The target is bacterial thioredoxin.

Target sequence: MNQVKPLEITDDEFSSLVLGAQGIAVVDFWAPWCGPCLTMAPVLEAFALENAGRVRVFKLDVDQNPKTAEKYDIQSIPTLVFFKDGVLAEIHVGTLSAESLRQRLAALTED

Starting nanobody, numbered sequentially along the chain: DVQLQASGGGSVQAGGSLRLSCVASQNVFGKGLAGWYRQVPGSQRERVALIVSRRAYYAGSVEGRFTISRDNAKNSIYLQMNNLKPEDSAVYYCRAVYREDYWGQGTQVTVSS

Modelled complex:
Amino acid sequence: MNQVKPLEITDDEFSSLVLGAQGIAVVDFWAPWCGPCLTMAPVLEAFALENAGRVRVFKLDVDQNPKTAEKYDIQSIPTLVFFKDGVLAEIHVGTLSAESLRQRLAALTED
Amino acid sequence: DVQLQASGGGSVQAGGSLRLSCVASQNVFGKGLAGWYRQVPGSQRERVALIVSRRAYYAGSVEGRFTISRDNAKNSIYLQMNNLKPEDSAVYYCRAVYREDYWGQGTQVTVSS
């Protein structure tokens, strides 16, 4: 699946789209009321476009999808969770800059 | 089915140390979130320490005193607990999360003043 923008996913889709897929995935745990989440949205959109084919970027609304948020112990938002080949690689609480996202993608690619 | 077996709890005086171990029947600690939680009767389980890939995360109340580690060859995680305080007394549960959410049966830690 070549994503050119973040894909909104649900509790029911998480296992197949994130855990069951090869490659690098980033999941943004967010909510519409979260100011920092909204500020980061265009950063993630640009990141997804710039790295299409190298990373899949997802968004999961924690109010609508509490099961996955609880499973990954999401206690504040935004939280960005990184996977490689369906294996959990990092949980990052808070926002990330475009440069920080790029650095993490590079590190996971080399892994 | 995957089983997690927690051990290493016991009674210790304040200032002492204990090392908890959790052994899984399958390789479940290397692919997802793994960690230790604790619960005092009548309260919710609270997060103590998590390990994700090469990073460890700790509750503020245990910062600098507890160390989580993982040995993938033995399908195990550990919690080294130093400078124990009476408020650390609880049942400690190990957890592994990947596709499924697995919990150990718990091991009691009792710290006397």

All structures and binding effects described here are computational predictions that experiments would have to verify.

## Trial 1: K31R/R99G

In the starting design, our first template, K31 of CDR1 rests on target V87 and shares a backbone hydrogen bond with L88. R99 of CDR3 touches target L19 and hydrogen-bonds to S15, L19 and K71. What does K31R/R99G do?

Prediction: The variant is inferior by the score and has no reliable pose. Glycine's lack of a side chain may be responsible, but the two substitutions are not separated here.

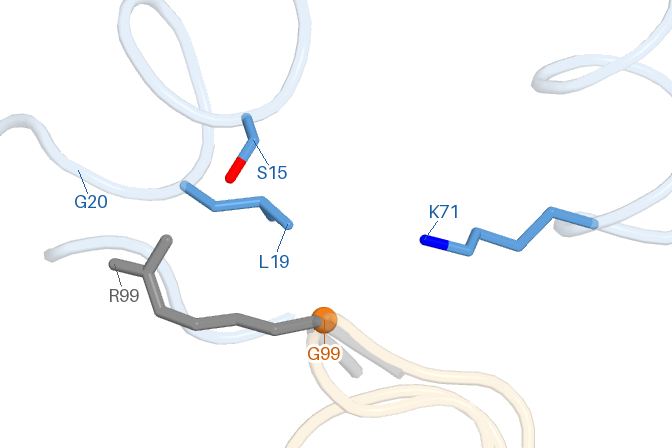
R99G laid onto the template's pose near target S15, L19, G20 and K71, with the old side chain gray, the new one orange and target residues blue. These views use one predicted model apiece and draw its polar contacts as dashes; the discussion ignores those that don't recur across predictions.

## Trial 2: R99Y

How does tyrosine compare with binder R99 in the site formed by target S15, L19 and K71?

Prediction: R99Y is superior by the score and becomes the template. Y99 lies against S15 and L19, hydrogen-bonds to the backbones of L19 and G20, and keeps its own backbone bond to K71. The ring probably supplies packing while the hydroxyl reaches polar partners.

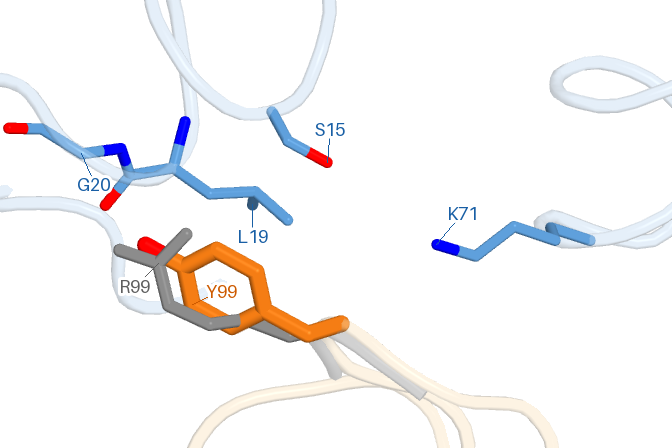
R99Y beside target S15, L19, G20 and K71.

## Trial 3: L33G/Y99W

L33 in CDR1 leans on target Y72, and binder Y99 covers target S15 and L19. What follows from L33G/Y99W?

Prediction: By the score this pair is far inferior, with no dependable placement. Glycine gives up a hydrophobic contact, and tryptophan adds bulk without a hydroxyl. Either could be costly.

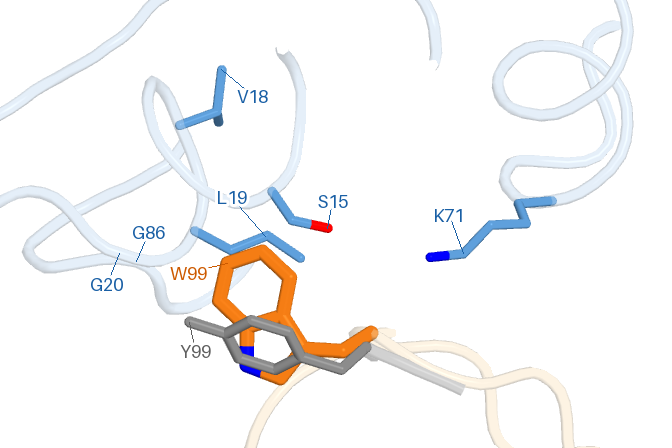
Y99W laid onto the template's pose near target S15, L19, G20 and K71.

## Trial 4: Y57H

Y57 in CDR2 hydrogen-bonds to the backbone of target I91. What happens with histidine there?

Prediction: Y57H is far inferior by the score, and its pose is uncertain. Histidine can form hydrogen bonds, but it may be too short to make this one.

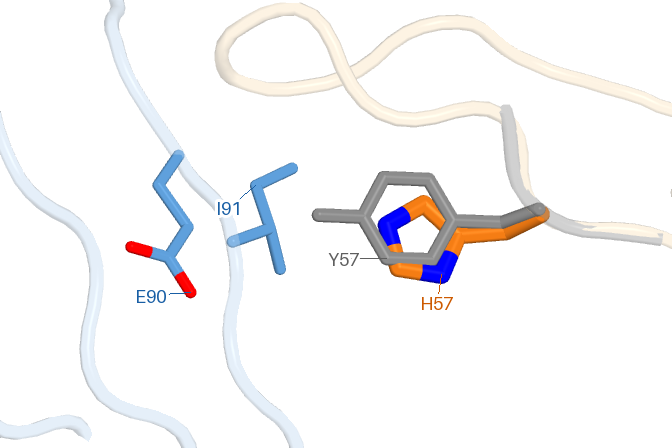
Y57H laid onto the template's pose near target E90 and I91.

## Trial 5: R95F

R95 in CDR3 only grazes target E70, K71 and D73. How does phenylalanine fare in its place?

Prediction: The score rates R95F far inferior, and no clear pose emerges. Such light contacts hardly explain this, though a positive charge may suit the acidic E70 and D73.

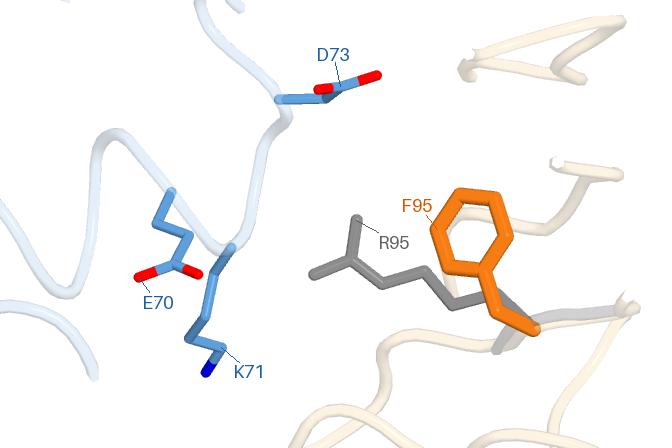
R95F laid onto the template's pose near target E70, K71 and D73.

## Trial 6: K31Y

Binder K31 lies on target V87 and pairs its backbone with that of L88. What is the effect of tyrosine?

Prediction: K31Y proves far inferior by the score and cannot be placed with confidence. A rigid ring may fit poorly beside the backbone pairing, or the lost charge may matter.

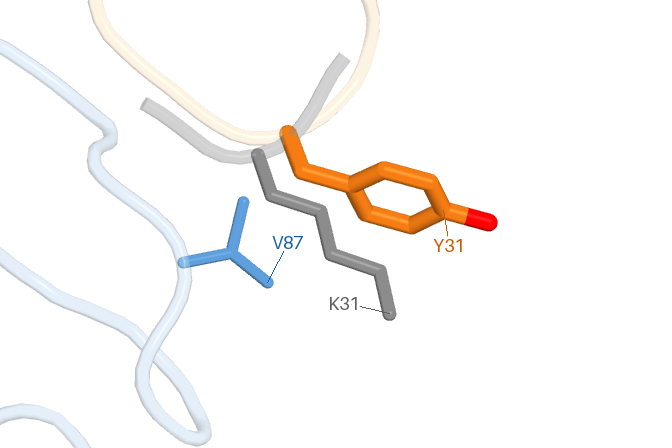
K31Y beside target V87.

## Trial 7: K31R

What if binder K31, with its contacts to target V87 and L88, becomes arginine with no other substitution?

Prediction: The score is essentially unchanged, and the template keeps lysine. R31 retains the L88 backbone bond but no longer rests on V87, so that packing seems dispensable. The result also points toward R99G as the problem in trial 1.

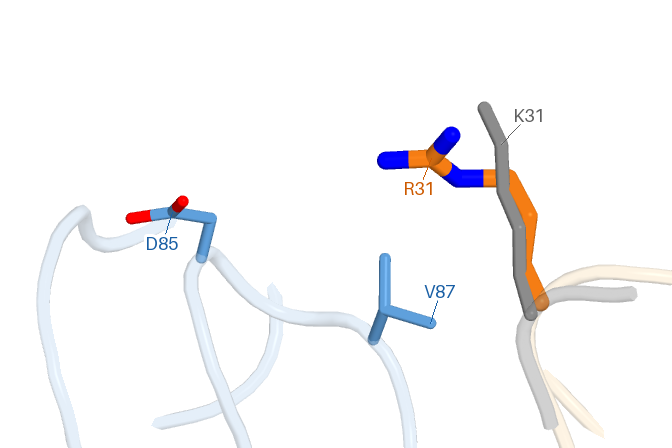
K31R beside target D85 and V87.

## Trial 8: V97I

V97 in CDR3 sits against target K71. What does isoleucine, one carbon larger, do here?

Prediction: V97I is far inferior by the score, without a trustworthy pose. The space against K71 may be too tight for the extra carbon.

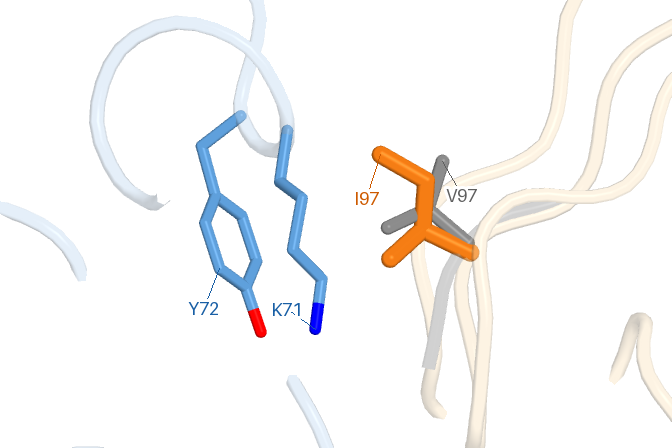
V97I laid onto the template's pose near target K71 and Y72.

## Trial 9: L33Y

Binder L33 contacts the ring of target Y72. How does a tyrosine at position 33 compare?

Prediction: L33Y comes out inferior by the score, and its placement is doubtful. Leucine's shape probably fits here better than a longer, flat ring with a polar tip.

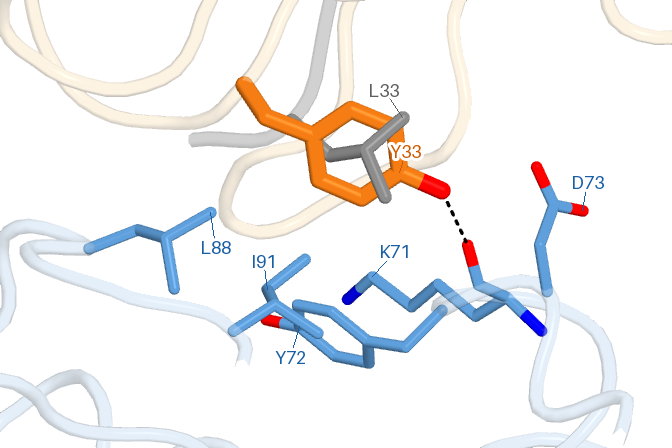
L33Y among target K71, Y72, D73, L88 and I91.

## Trial 10: K31W

How does tryptophan do in place of binder K31, which touches target V87 and bonds to the L88 backbone?

Prediction: By the score K31W is far inferior, with no settled pose. Both aromatics fare badly while arginine is tolerated, which suggests a preference for a flexible, positive side chain.

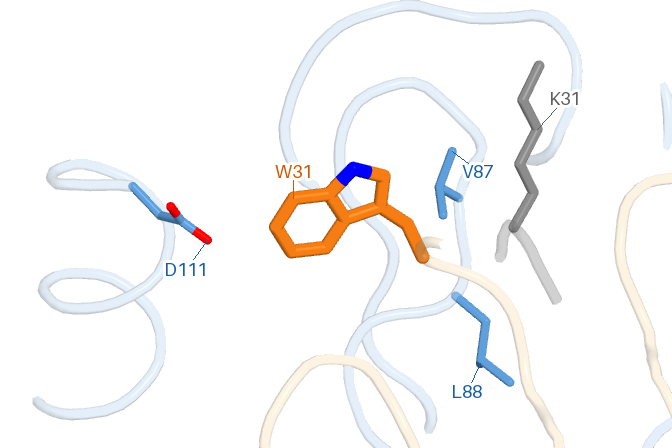
K31W near target V87, L88 and D111.

## Trial 11: Y98L

Y98 in CDR3 presses on target L19 and G86. It hydrogen-bonds to the G86 backbone and, through its own backbone, to K71. What does leucine change?

Prediction: Y98L ranks as far inferior by the score and lacks a credible pose. Leucine is hydrophobic but has neither the broad ring nor the hydroxyl that this site appears to use.

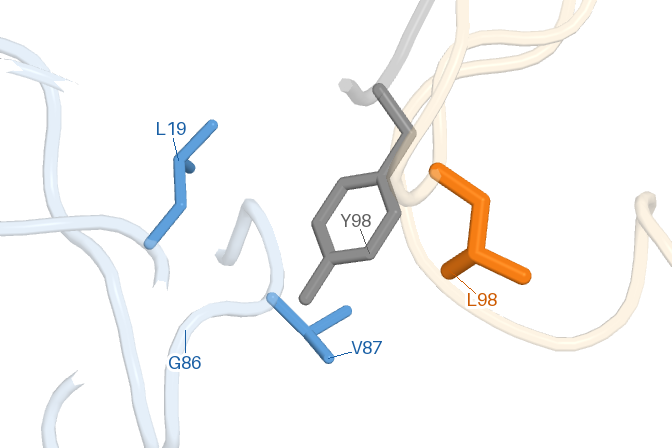
Y98L beside target L19, G86 and V87.

## Trial 12: L33I/Y57F

Binder L33 touches target Y72, and binder Y57 bonds to the backbone of target I91. What comes of L33I/Y57F?

Prediction: Together they are far inferior by the score, and the pose is unresolved. Isoleucine branches closer to the backbone, and phenylalanine has no hydroxyl to offer I91. Their individual effects are unknown.

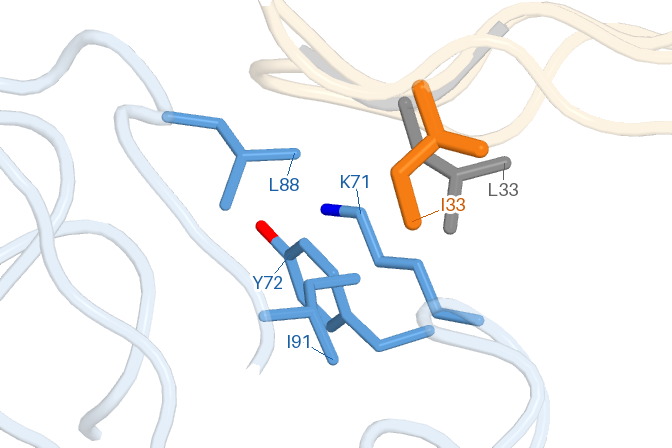
L33I among target K71, Y72, L88 and I91.

## Trial 13: R55Y/Y57I

R55 in CDR2 forms a salt bridge with target E90 but lies near the like-charged target R104. Binder Y57 bonds to the target's I91 backbone. How does R55Y/Y57I fare?

Prediction: The variant is inferior by the score. Y55 rests on E90 without a salt bridge, I57 makes no stable contact, and binder Y99 loses its bond to target G20. These losses probably outweigh any relief of repulsion from R104.

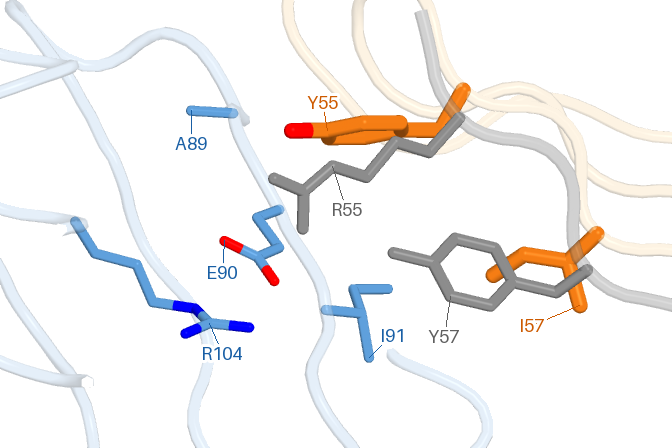
R55Y/Y57I near target A89, E90, I91 and R104.

## Trial 14: Y99N

Binder Y99 lies on target S15 and L19 and hydrogen-bonds to L19, G20 and K71. What happens with asparagine?

Prediction: The score puts Y99N as far inferior, with no convincing pose. Asparagine is polar but probably too short to cover L19 as tyrosine and arginine do.

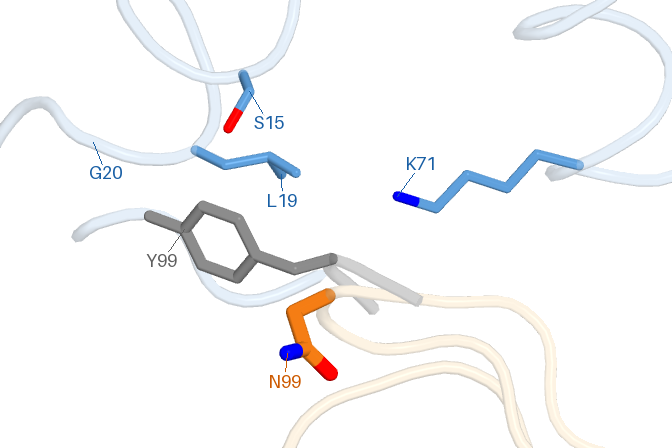
Y99N beside target S15, L19, G20 and K71.

## Trial 15: G30I

G30 in CDR1 just brushes target V87. What is the effect of isoleucine there?

Prediction: G30I is superior by the score and joins R99Y in the template. The contacts do not explain the gain: I30 still only brushes V87, binder R47 loses its hydrogen bond to target Q75, and binder Y99 loses its bond to the L19 backbone. Replacing glycine might stiffen the loop.

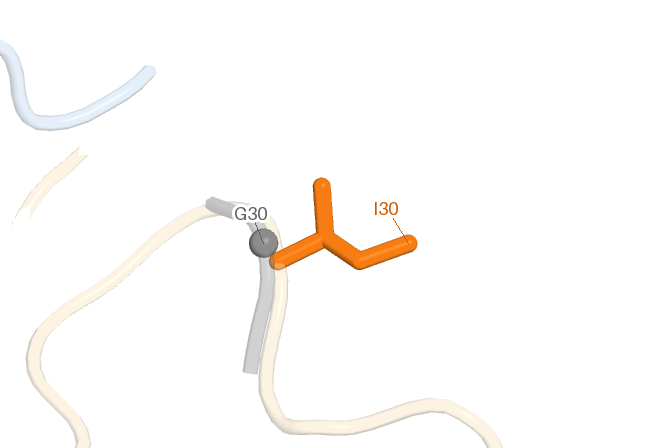
G30I, with no target residue close enough to be drawn.

## Trial 16: G32N/R54H

G32 in CDR1 makes only slight contact with target L88, as does R54 in CDR2 with target D111. What does G32N/R54H do?

Prediction: This pair is far inferior by the score and has no reliable placement. The contacts offer little explanation, though the loop may need glycine at 32, or the charge at 54 may help.

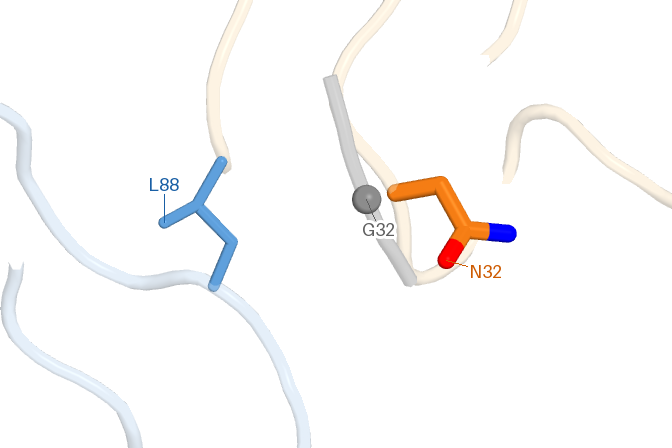
G32N beside target L88.

## Trial 17: R95D/Y98D

Binder R95 now hydrogen-bonds to the backbones of target E70 and K71. Binder Y98 covers target L19 and G86 and bonds to G86 and K71. How do two aspartates compare?

Prediction: By the score R95D/Y98D is far inferior, and its pose is uncertain. Negative charge near target E70 and D73 could hurt, as could the loss of the ring on L19.

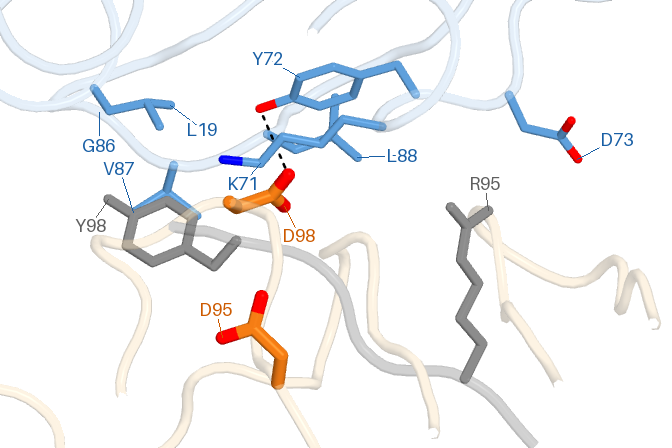
R95D/Y98D near target L19, K71, Y72, D73 and G86.

## Trial 18: Y99R/D101E

Binder Y99 now rests on target S15 and L19, with its backbone bonded to K71. D101 in CDR3 has no lasting target contact. What follows from Y99R/D101E?

Prediction: The pair is superior by the score and is carried forward. R99 hydrogen-bonds to S15 and keeps the L19 and K71 contacts, while E101 makes no stable contact. Binder R47 regains target Q75, and the backbone bond of binder Y98 moves from target K71 to Y72. CDR3 may sit better, but neither substitution can be credited alone.

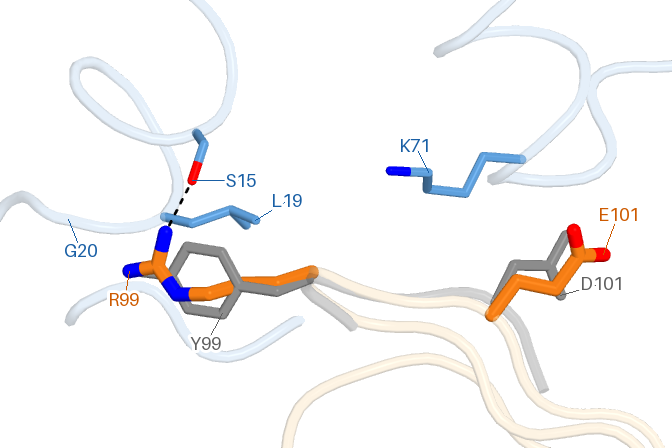
Y99R/D101E near target S15, L19, G20 and K71.

## What the predictions favor

The best design comes from trial 18. With position 99 back to arginine, it differs from the start only by G30I/D101E. It is far superior to the start by the score, and its interface is predicted with moderate confidence.

Final sequence: DVQLQASGGGSVQAGGSLRLSCVASQNVFIKGLAGWYRQVPGSQRERVALIVSRRAYYAGSVEGRFTISRDNAKNSIYLQMNNLKPEDSAVYYCRAVYREEYWGQGTQVTVSS

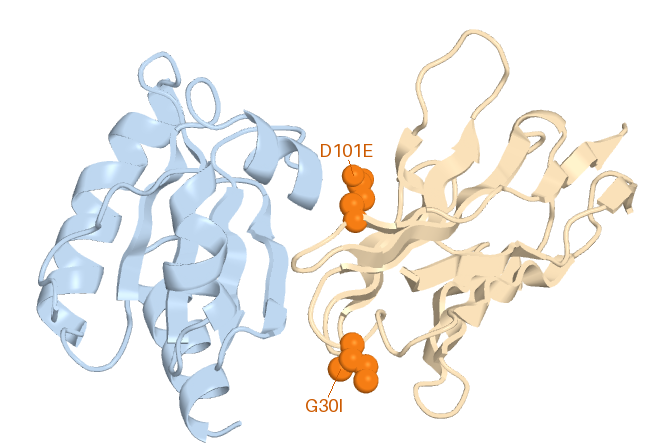
The final complex, with the target pale blue, the binder pale orange and side chains that differ from the start as orange spheres.

Along the target strand from V87 to I91, the predictions favor lysine or arginine at binder position 31, R55 paired with target E90, and Y57 reaching the I91 backbone. Binder V52 and S53 add packing, and framework Y37 and R47 engage target D73, though none of these four is varied.

Around target K71 and Y72, the preferred binder residues are L33, V97 and the positive R95. Near target S15, L19 and G86, they are Y98 and a long side chain with a polar tip at 99, either arginine or tyrosine. Binder I30 and E101 accompany gains with little or no direct contact.

The predictions argue against aromatics at binder position 31, tyrosine at 33, phenylalanine at 95, extra bulk at 97, short side chains at 99, and replacing the tyrosines at 57 and 98.